The target is ribosome-binding factor A from a Marinimicrobia bacterium: MKLKKSKENLRAQLPYKRTQRVGEQIQEILGEIALKYINLSPFGFVTFTSVDLSPDFHLAKVYFSVYQPKKEIQDIERELNRLTKAFKKYMGPELHIRTTPDLQFIFDESMVYHEKIEEVLNSITPRKKNDR

The starting binder is an antibody Fv: VH: QVQLVQSGAEVKKPGASVKVSCKAFGYIFTVFAMHWVRQAPGQGLEWVGWILSGSGTTRYAQKFQGRVTMTRDTSISTAYMELSRLRSDDTAVYYCARLPTKSRKSRSSWGQGTMVTVSS VL: DIQMTQSPSSVSASVGDRVTIACQASQYISNMLNWYQQRPGKAPQLLIYAASNLQSGVPSRFSGSGSGTDFTLTINSLQPEDFATYYCQQEWDWPRTFGGGTKLEIK

A model of the two together, with the target as the first chain:
Amino acid sequence: MKLKKSKENLRAQLPYKRTQRVGEQIQEILGEIALKYINLSPFGFVTFTSVDLSPDFHLAKVYFSVYQPKKEIQDIERELNRLTKAFKKYMGPELHIRTTPDLQFIFDESMVYHEKIEEVLNSITPRKKNDR
Amino acid sequence: QVQLVQSGAEVKKPGASVKVSCKAFGYIFTVFAMHWVRQAPGQGLEWVGWILSGSGTTRYAQKFQGRVTMTRDTSISTAYMELSRLRSDDTAVYYCARLPTKSRKSRSSWGQGTMVTVSS
Amino acid sequence: DIQMTQSPSSVSASVGDRVTIACQASQYISNMLNWYQQRPGKAPQLLIYAASNLQSGVPSRFSGSGSGTDFTLTINSLQPEDFATYYCQQEWDWPRTFGGGTKLEIK
């Protein structure tokens, strides 16, 4: 209770930090939806890397990367954007804001190395990480 | 310190193919996408596509789909662009580049360009 | 594809002049716009990213503004090295697209 209040107070100090906080919530919710309700495994291992929420909360630009893609990236992006209504359906009840934002998925070409590095590190013992 | 060094000018006949190389220095080659952008004489810039240097995954502009192939050799930090079934309107300077991205907004580096001339 | 329209296509100016170049996107792109300078015979170089942020090493006489669909590059007190072609580029969606360019010429 005390820790939760402190976190909420810090996040609410500035208006642009609220859009960041809600954007992070959207990112987490979309990840859960992909695990539970919308099967993305035909595309490869899809990860939502960041969400940019517009100041008016009407548009969320959802960046994604794909590890070991099973289709061309442009096809994966197109198919994800055909699923926006389905994602919004599951996302709406989880968000506590007046209007569920529209979604636009875009491939993040800058995150492939970061994702690969983290995956390798997570699959190896901490000893390799400490040897750096 | 970042430097992208491209192969030399090429003169080709219509119907031939060309392969341009781009060797990277001064950064970890596998961390970034390598973009290809072309510029016809007296014209503007046109994005051709990218390759993710680490995985080899590619994305091409629709105009070039089916004629362009981008590859890389990570052991020598070199990216390649091959354009087949060349036409006279493929005459252009071809650049390799790192372009700004969501995660790296200020990062930009360009090769010196490779002139490809297609003439009968 | 997002079309990027630059105006004017060319401009003649003198050293010391102030020049403004416009760029319009065919749809909303937030502030996801970059400006490049290309000197004759050279590769483009990034001047401004995210509409208004100067790249390291770019003189303060350059500035960028705008958001949404309408963007402006301004050069205050032109110097001889500023006579070049300028391109805007959107990074809102794939494919990345460039404006048609604005050639800045002496007088």

The site spans target strands carrying Thr49, Asp52, Lys61, Tyr63, Gln104, Ile106 and Phe107, a helix bearing Ile73 and Glu77, and a loop from Asp108 to Val112. Binder residues are marked VH or VL, unmarked residues belong to the target, and numbering is sequential along each chain. All structures and binding effects here are computed, not measured.

Q: VL Asp93, in CDR-L3, lies close to the like charge of Glu77. What does VL Asp93Trp do?

A: The edit is predicted to be strongly deleterious, and the start remains the running best. The variant cannot be placed reliably on the target. Tryptophan removes the charge, but its bulk probably costs more than that relief is worth.

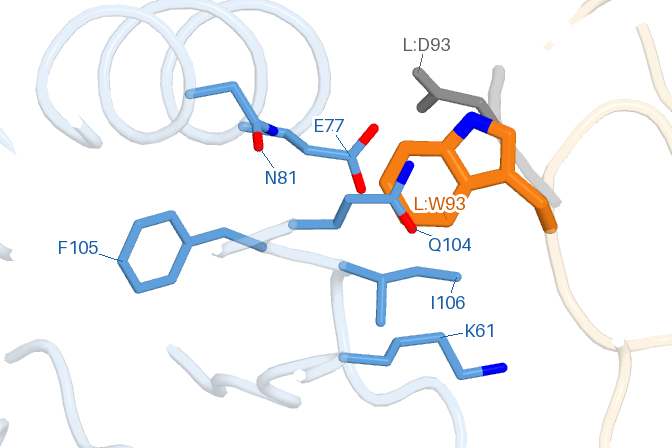
VL Asp93Trp is shown with the old side chain in gray, the new one in orange, and target residues including Lys61, Glu77 and Gln104 in blue. Here and below, any dashes link polar atoms that lie close in one sampled model; the text goes by what most predictions agree on, which may be fewer bonds.

Q: VH Ser103, in CDR-H3, hydrogen-bonds to Ser110 through both backbone and side chain. VL Trp92, in CDR-L3, rests against Leu59 and Lys61, and its backbone bonds to Lys61. How does VH Ser103Asp + VL Trp92Val fare?

A: Predicted binding is far weaker, and the pair is dropped. No dependable complex emerges. Aspartate may be repelled by nearby Asp108, and valine offers much less surface than tryptophan, so either edit could be responsible.

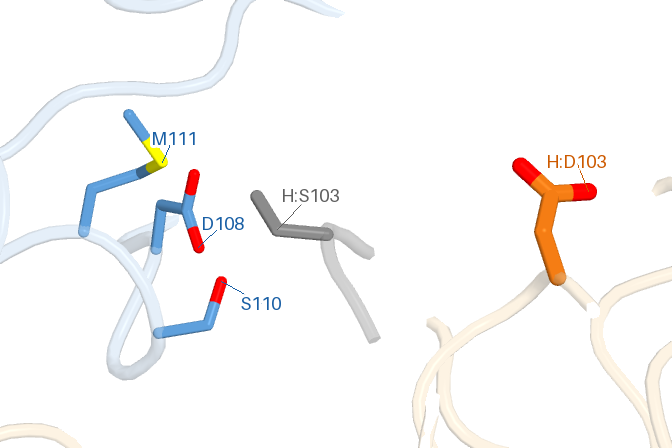
VH Ser103Asp is laid onto the earlier pose beside Asp108, Ser110 and Met111.

Q: VH Val31, in CDR-H1, just grazes Tyr113. What follows from VH Val31Ile?

A: Predicted affinity decreases, so valine stays. The binding geometry becomes uncertain. A larger hydrophobic side chain may fit poorly here, though so faint a starting contact does not explain the loss.

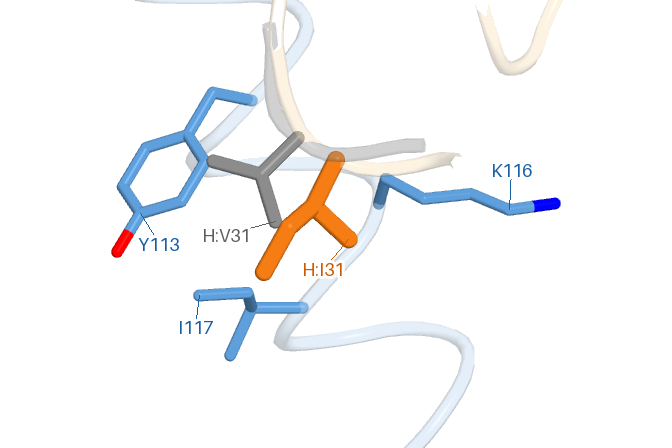
VH Val31Ile appears with Tyr113, Lys116 and Ile117.

Q: VH Ser103 still makes its hydrogen bonds to Ser110. What is the effect of VH Ser103Arg?

A: This edit is predicted to be beneficial, and the variant becomes the running best. The arginine lies against Ser110, hydrogen-bonds to Thr49 and forms a salt bridge with Asp108. Elsewhere, VL Arg96 gains a salt bridge with Glu109. A long, positive side chain probably suits this acidic loop because it reaches partners that serine cannot.

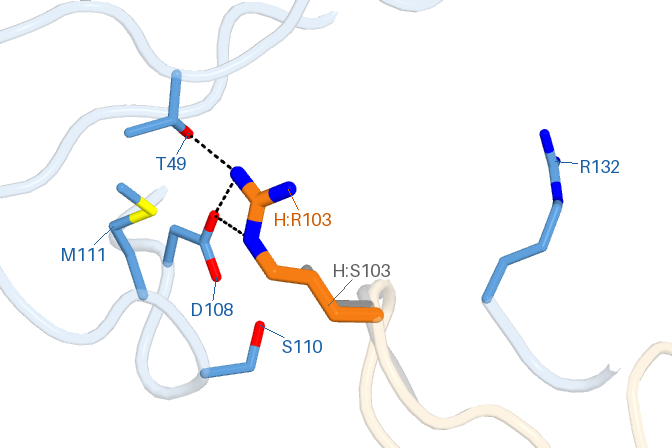
VH Ser103Arg is shown near Thr49, Asp108 and Ser110, with the old binder laid onto the new pose.

Q: In CDR-H3, VH Lys102 pairs with Asp52 and leans on Tyr63, while VH Arg103 engages Thr49, Asp108 and Ser110. What happens with VH Lys102Tyr + VH Arg103Val?

A: The predicted effect is strongly negative, and the running best stands. The variant has no trustworthy pose. Both edits remove a positive charge facing an aspartate, a plausible cause, although their shares cannot be separated.

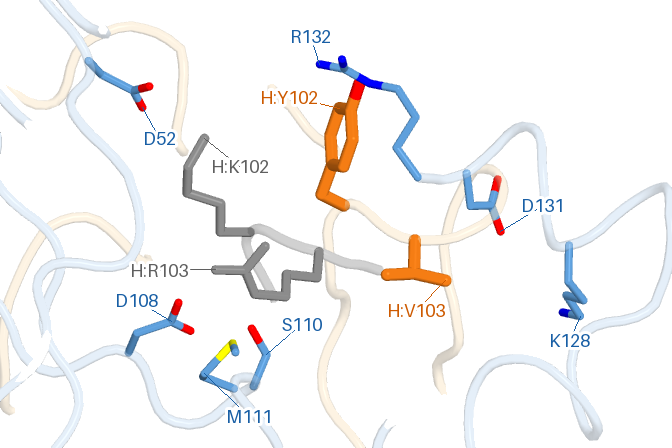
VH Lys102Tyr + VH Arg103Val is overlaid on the earlier pose near Asp52, Asp108 and Ser110.

Q: VL Trp92 covers Leu59 and Lys61. VL Trp94, in the same loop, sits against Ile106 and Glu109 and hydrogen-bonds to the Phe107 backbone. How does VL Trp92Phe + VL Trp94Tyr compare?

A: It is predicted to be very damaging, and both tryptophans stay. The pose shifts. VL Phe92 keeps Lys61 but leaves Leu59, and its backbone bonds to Tyr63. VL Tyr94 retains the Ile106 and Phe107 contacts but trades packing against Glu109 for a hydrogen bond.

Among other changes, VH Lys102 exchanges its Asp52 salt bridge for a hydrogen bond to Ser50, and VH Trp50 loses Ile73. The smaller rings may seat the whole Fv differently, so keeping a residue aromatic need not preserve its role.

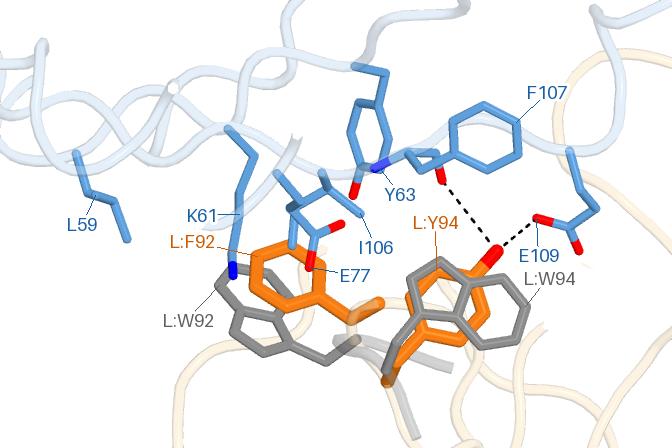
VL Trp92Phe + VL Trp94Tyr is drawn with Leu59, Lys61, Tyr63, Ile106, Phe107 and Glu109.

Q: In the running best, VH Val31 contacts Val112 and Val120, and VL Arg96 of CDR-L3 pairs with Glu109. What does VH Val31Leu + VL Arg96Ser bring?

A: Predicted affinity decreases sharply, and neither edit is kept. The complex cannot be modelled with confidence. Serine cannot replace the salt bridge, and leucine may share the difficulty of isoleucine at VH position 31.

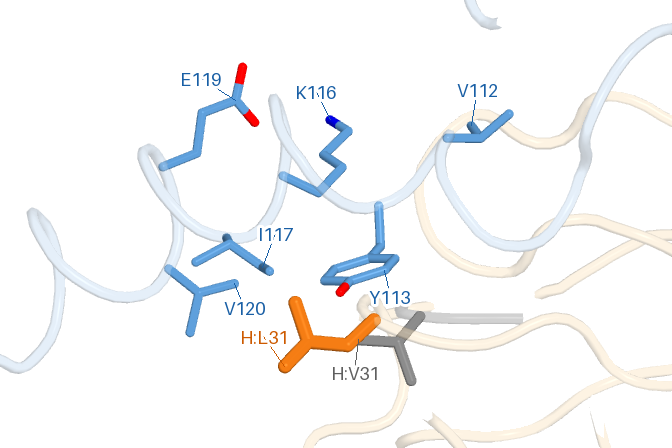
VH Val31Leu is shown among Val112, Tyr113, Ile117 and Val120.

Q: VH Thr30, in CDR-H1, only brushes Glu119. Where does VH Thr30Ser lead?

A: The edit is predicted to be neutral, and the running best keeps threonine. Serine makes a similarly faint contact, now with Val120. The threonine methyl group seems to matter little at this edge of the interface.

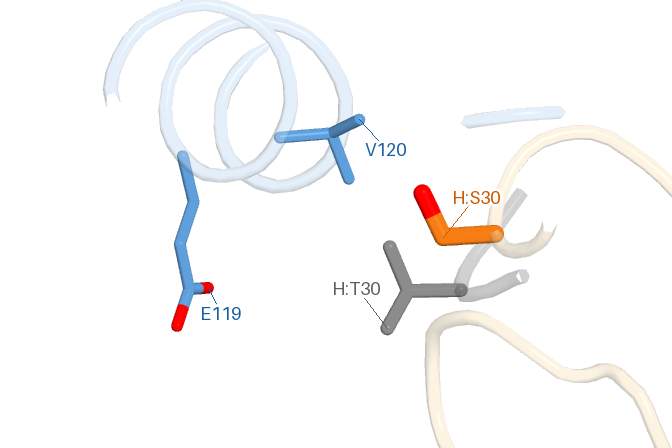
VH Thr30Ser appears beside Glu119 and Val120.

Q: VH Arg103 reaches Thr49, Asp108 and Ser110, and VL Trp94 meets Ile106, Phe107 and Glu109. What comes of VH Arg103Ser + VL Trp94Tyr?

A: Predicted binding is much weaker, so the variant is set aside. It settles into no reliable pose. Returning to serine presumably gives up what arginine gained, and the smaller ring at VL position 94 may add to the cost.

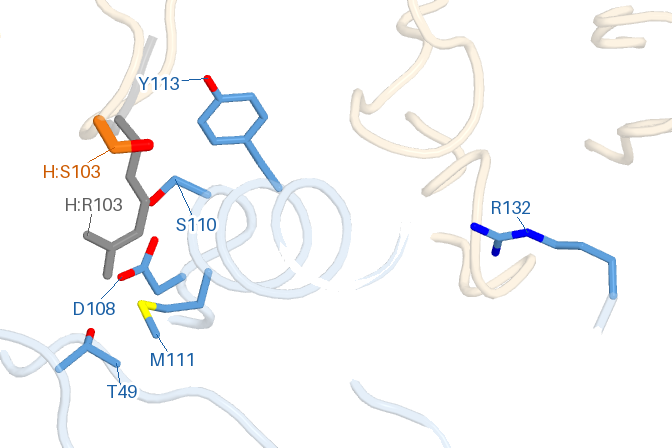
VH Arg103Ser is drawn with Thr49, Asp108, Ser110 and Met111.

Q: In CDR-H2, VH Leu52 nestles against Phe107 and Glu109, and VH Thr57 touches Ile73. How does VH Leu52Trp + VH Thr57Arg turn out?

A: The pair is predicted to be highly deleterious and is not carried forward. Its placement on the target is unresolved. Both new side chains are much larger, so crowding around Phe107 and Ile73 is one possible reason.

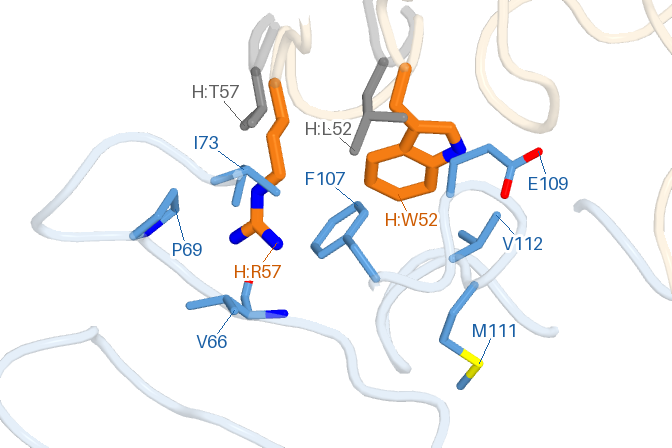
VH Leu52Trp + VH Thr57Arg is laid onto the earlier pose near Pro69, Ile73, Phe107 and Glu109.

Q: VH Arg104, in CDR-H3, has only a glancing contact with Asp131, while VL Trp94 lies on Ile106 and Glu109 and bonds to the Phe107 backbone. What about VH Arg104Ile + VL Trp94Tyr?

A: There is a large decrease in predicted affinity, and the running best is unchanged. VH Ile104 finds no lasting partner. VL Tyr94 keeps Ile106 and hydrogen-bonds to Glu109, but loses the Phe107 bond.

Elsewhere, VL Tyr28 meets Pro55, and VL Asp93 leaves Glu77 and bonds to Gln104. VH Trp50 gains a bond to Glu109 but loses Ile73, and VH Leu52 loses Glu109. The new polar contacts apparently fail to repay the lost packing. Every variant containing VL Trp94Tyr fares far worse, which casts suspicion on that edit without isolating it.

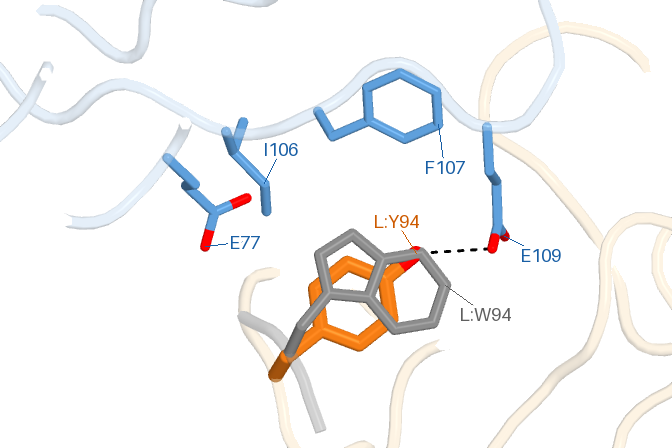
VL Trp94Tyr is shown with Glu77, Ile106, Phe107 and Glu109.

Q: VH Thr101, in CDR-H3, sits against Glu109 and Ser110, close to where VH Arg103 holds Thr49 and Asp108. What does VH Thr101Ala + VH Arg103Gly do?

A: Its predicted effect is heavily negative, and both edits are discarded. No credible binding arrangement results. Shortening these side chains probably sacrifices packing and the salt bridge, and glycine may also loosen the loop.

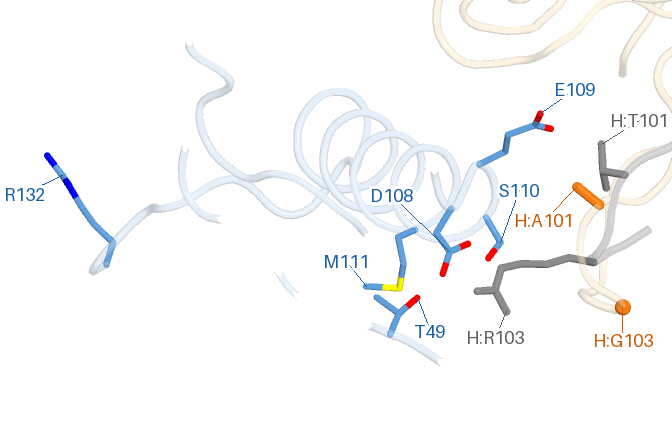
VH Thr101Ala + VH Arg103Gly appears with Thr49, Asp108, Glu109 and Ser110.

Q: VH Thr57 touches Ile73, and VL Asp93 remains near the negative charge of Glu77. How does VH Thr57Ile + VL Asp93Asn fare?

A: Predicted binding is stronger, and both edits enter the running best. VH Ile57 contacts Pro69 as well as Ile73, VL Asn93 hydrogen-bonds to Lys61 and Gln104, and VH Arg103 adds a hydrogen bond to Ser110.

Isoleucine plausibly matches the nonpolar patch better than threonine does. Asparagine removes the like charge while staying, unlike tryptophan, small and polar. Either edit or both could supply the gain.

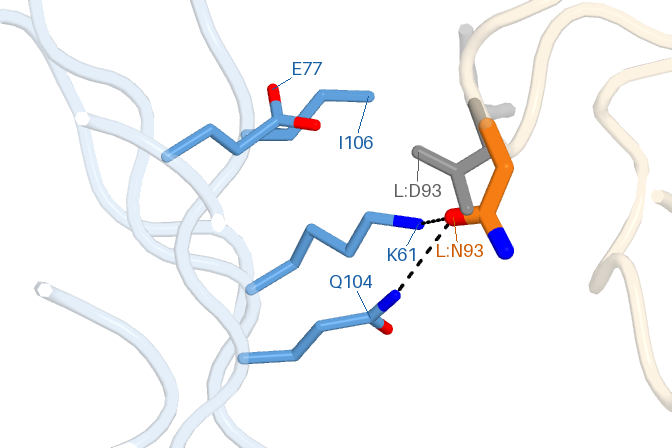
VL Asp93Asn is drawn with Lys61, Glu77, Gln104 and Ile106.

Q: VH Thr30 now skims Val112 and Ile117, and VH Val31 rests on Val112. What follows from VH Thr30Ser + VH Val31Asp?

A: The pair is predicted to be advantageous, and this variant becomes the running best. VH Ser30 has no persistent target contact, and VH Asp31 only grazes Val112, so the contacts do not explain the gain. The earlier neutral result for VH Thr30Ser points toward the aspartate, though that comparison comes from a different background.

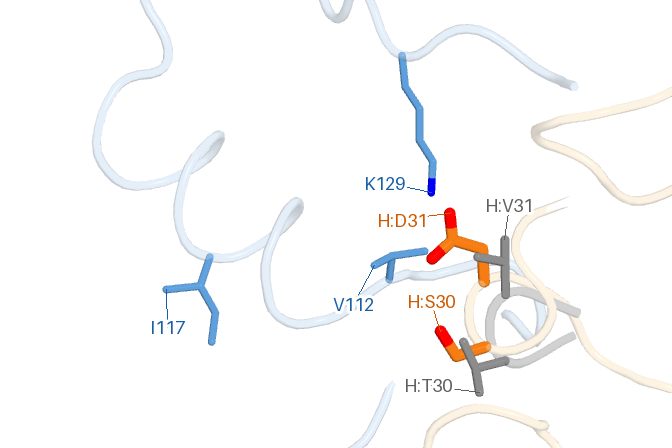
VH Thr30Ser + VH Val31Asp is shown with Val112, Ile117 and Lys129.

Q: VH Phe32, in CDR-H1, makes no consistent contact with the target. What is the effect of VH Phe32Tyr?

A: The edit is predicted to be tolerated, with little change either way, and phenylalanine stays. Tyrosine does not engage the target either, which probably explains why its added hydroxyl matters so little.

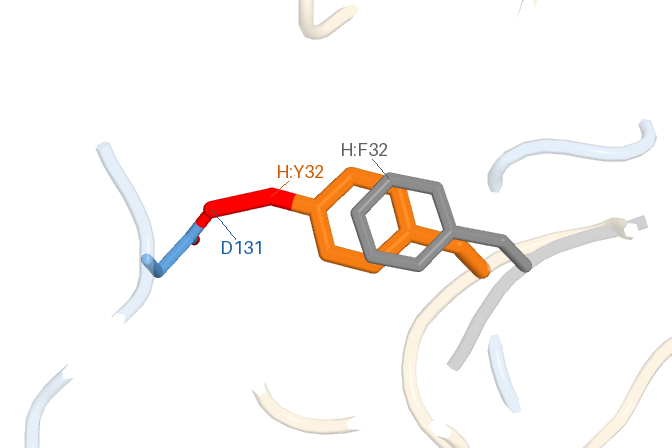
VH Phe32Tyr appears with Asp131.

The best design overall carries VH Thr30Ser + VH Val31Asp + VH Thr57Ile + VH Ser103Arg + VL Asp93Asn. Its predicted binding is far stronger than that of the start, and its interface is modelled with confidence.

Its sequence is: VH: QVQLVQSGAEVKKPGASVKVSCKAFGYIFSDFAMHWVRQAPGQGLEWVGWILSGSGITRYAQKFQGRVTMTRDTSISTAYMELSRLRSDDTAVYYCARLPTKRRKSRSSWGQGTMVTVSS VL: DIQMTQSPSSVSASVGDRVTIACQASQYISNMLNWYQQRPGKAPQLLIYAASNLQSGVPSRFSGSGSGTDFTLTINSLQPEDFATYYCQQEWNWPRTFGGGTKLEIK

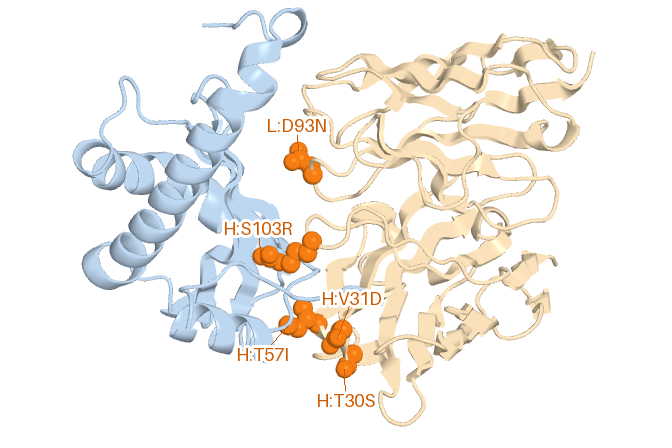
The whole final complex shows the target in pale blue, the binder in pale orange, and the side chains that differ from the start as orange spheres.

Against this target, the predictions favor positive side chains facing the acidic residues: VH Arg103 at Asp108, VH Lys102 at Asp52, VH Arg59 at Glu77 and VL Arg96 at Glu109. The evidence is most direct for VH Arg103. They also favor broad packing from VL Trp92 over Leu59 and Lys61, and from VL Trp94 over Ile106 and Glu109. VH Ala33, VH Trp50, VH Leu52 and VH Thr101 complete the modelled surface around Phe107 to Ser110.

A moderately sized hydrophobic residue at VH position 57 is favored together with a neutral amide at VL position 93, as is the polar pair of VH Ser30 and VH Asp31. Largely on the evidence of paired edits, the predictions argue against removing salt bridges, shrinking the CDR-L3 tryptophans, placing very bulky residues at VH positions 52 and 57 or VL position 93, and enlarging the hydrophobic side chain at VH position 31.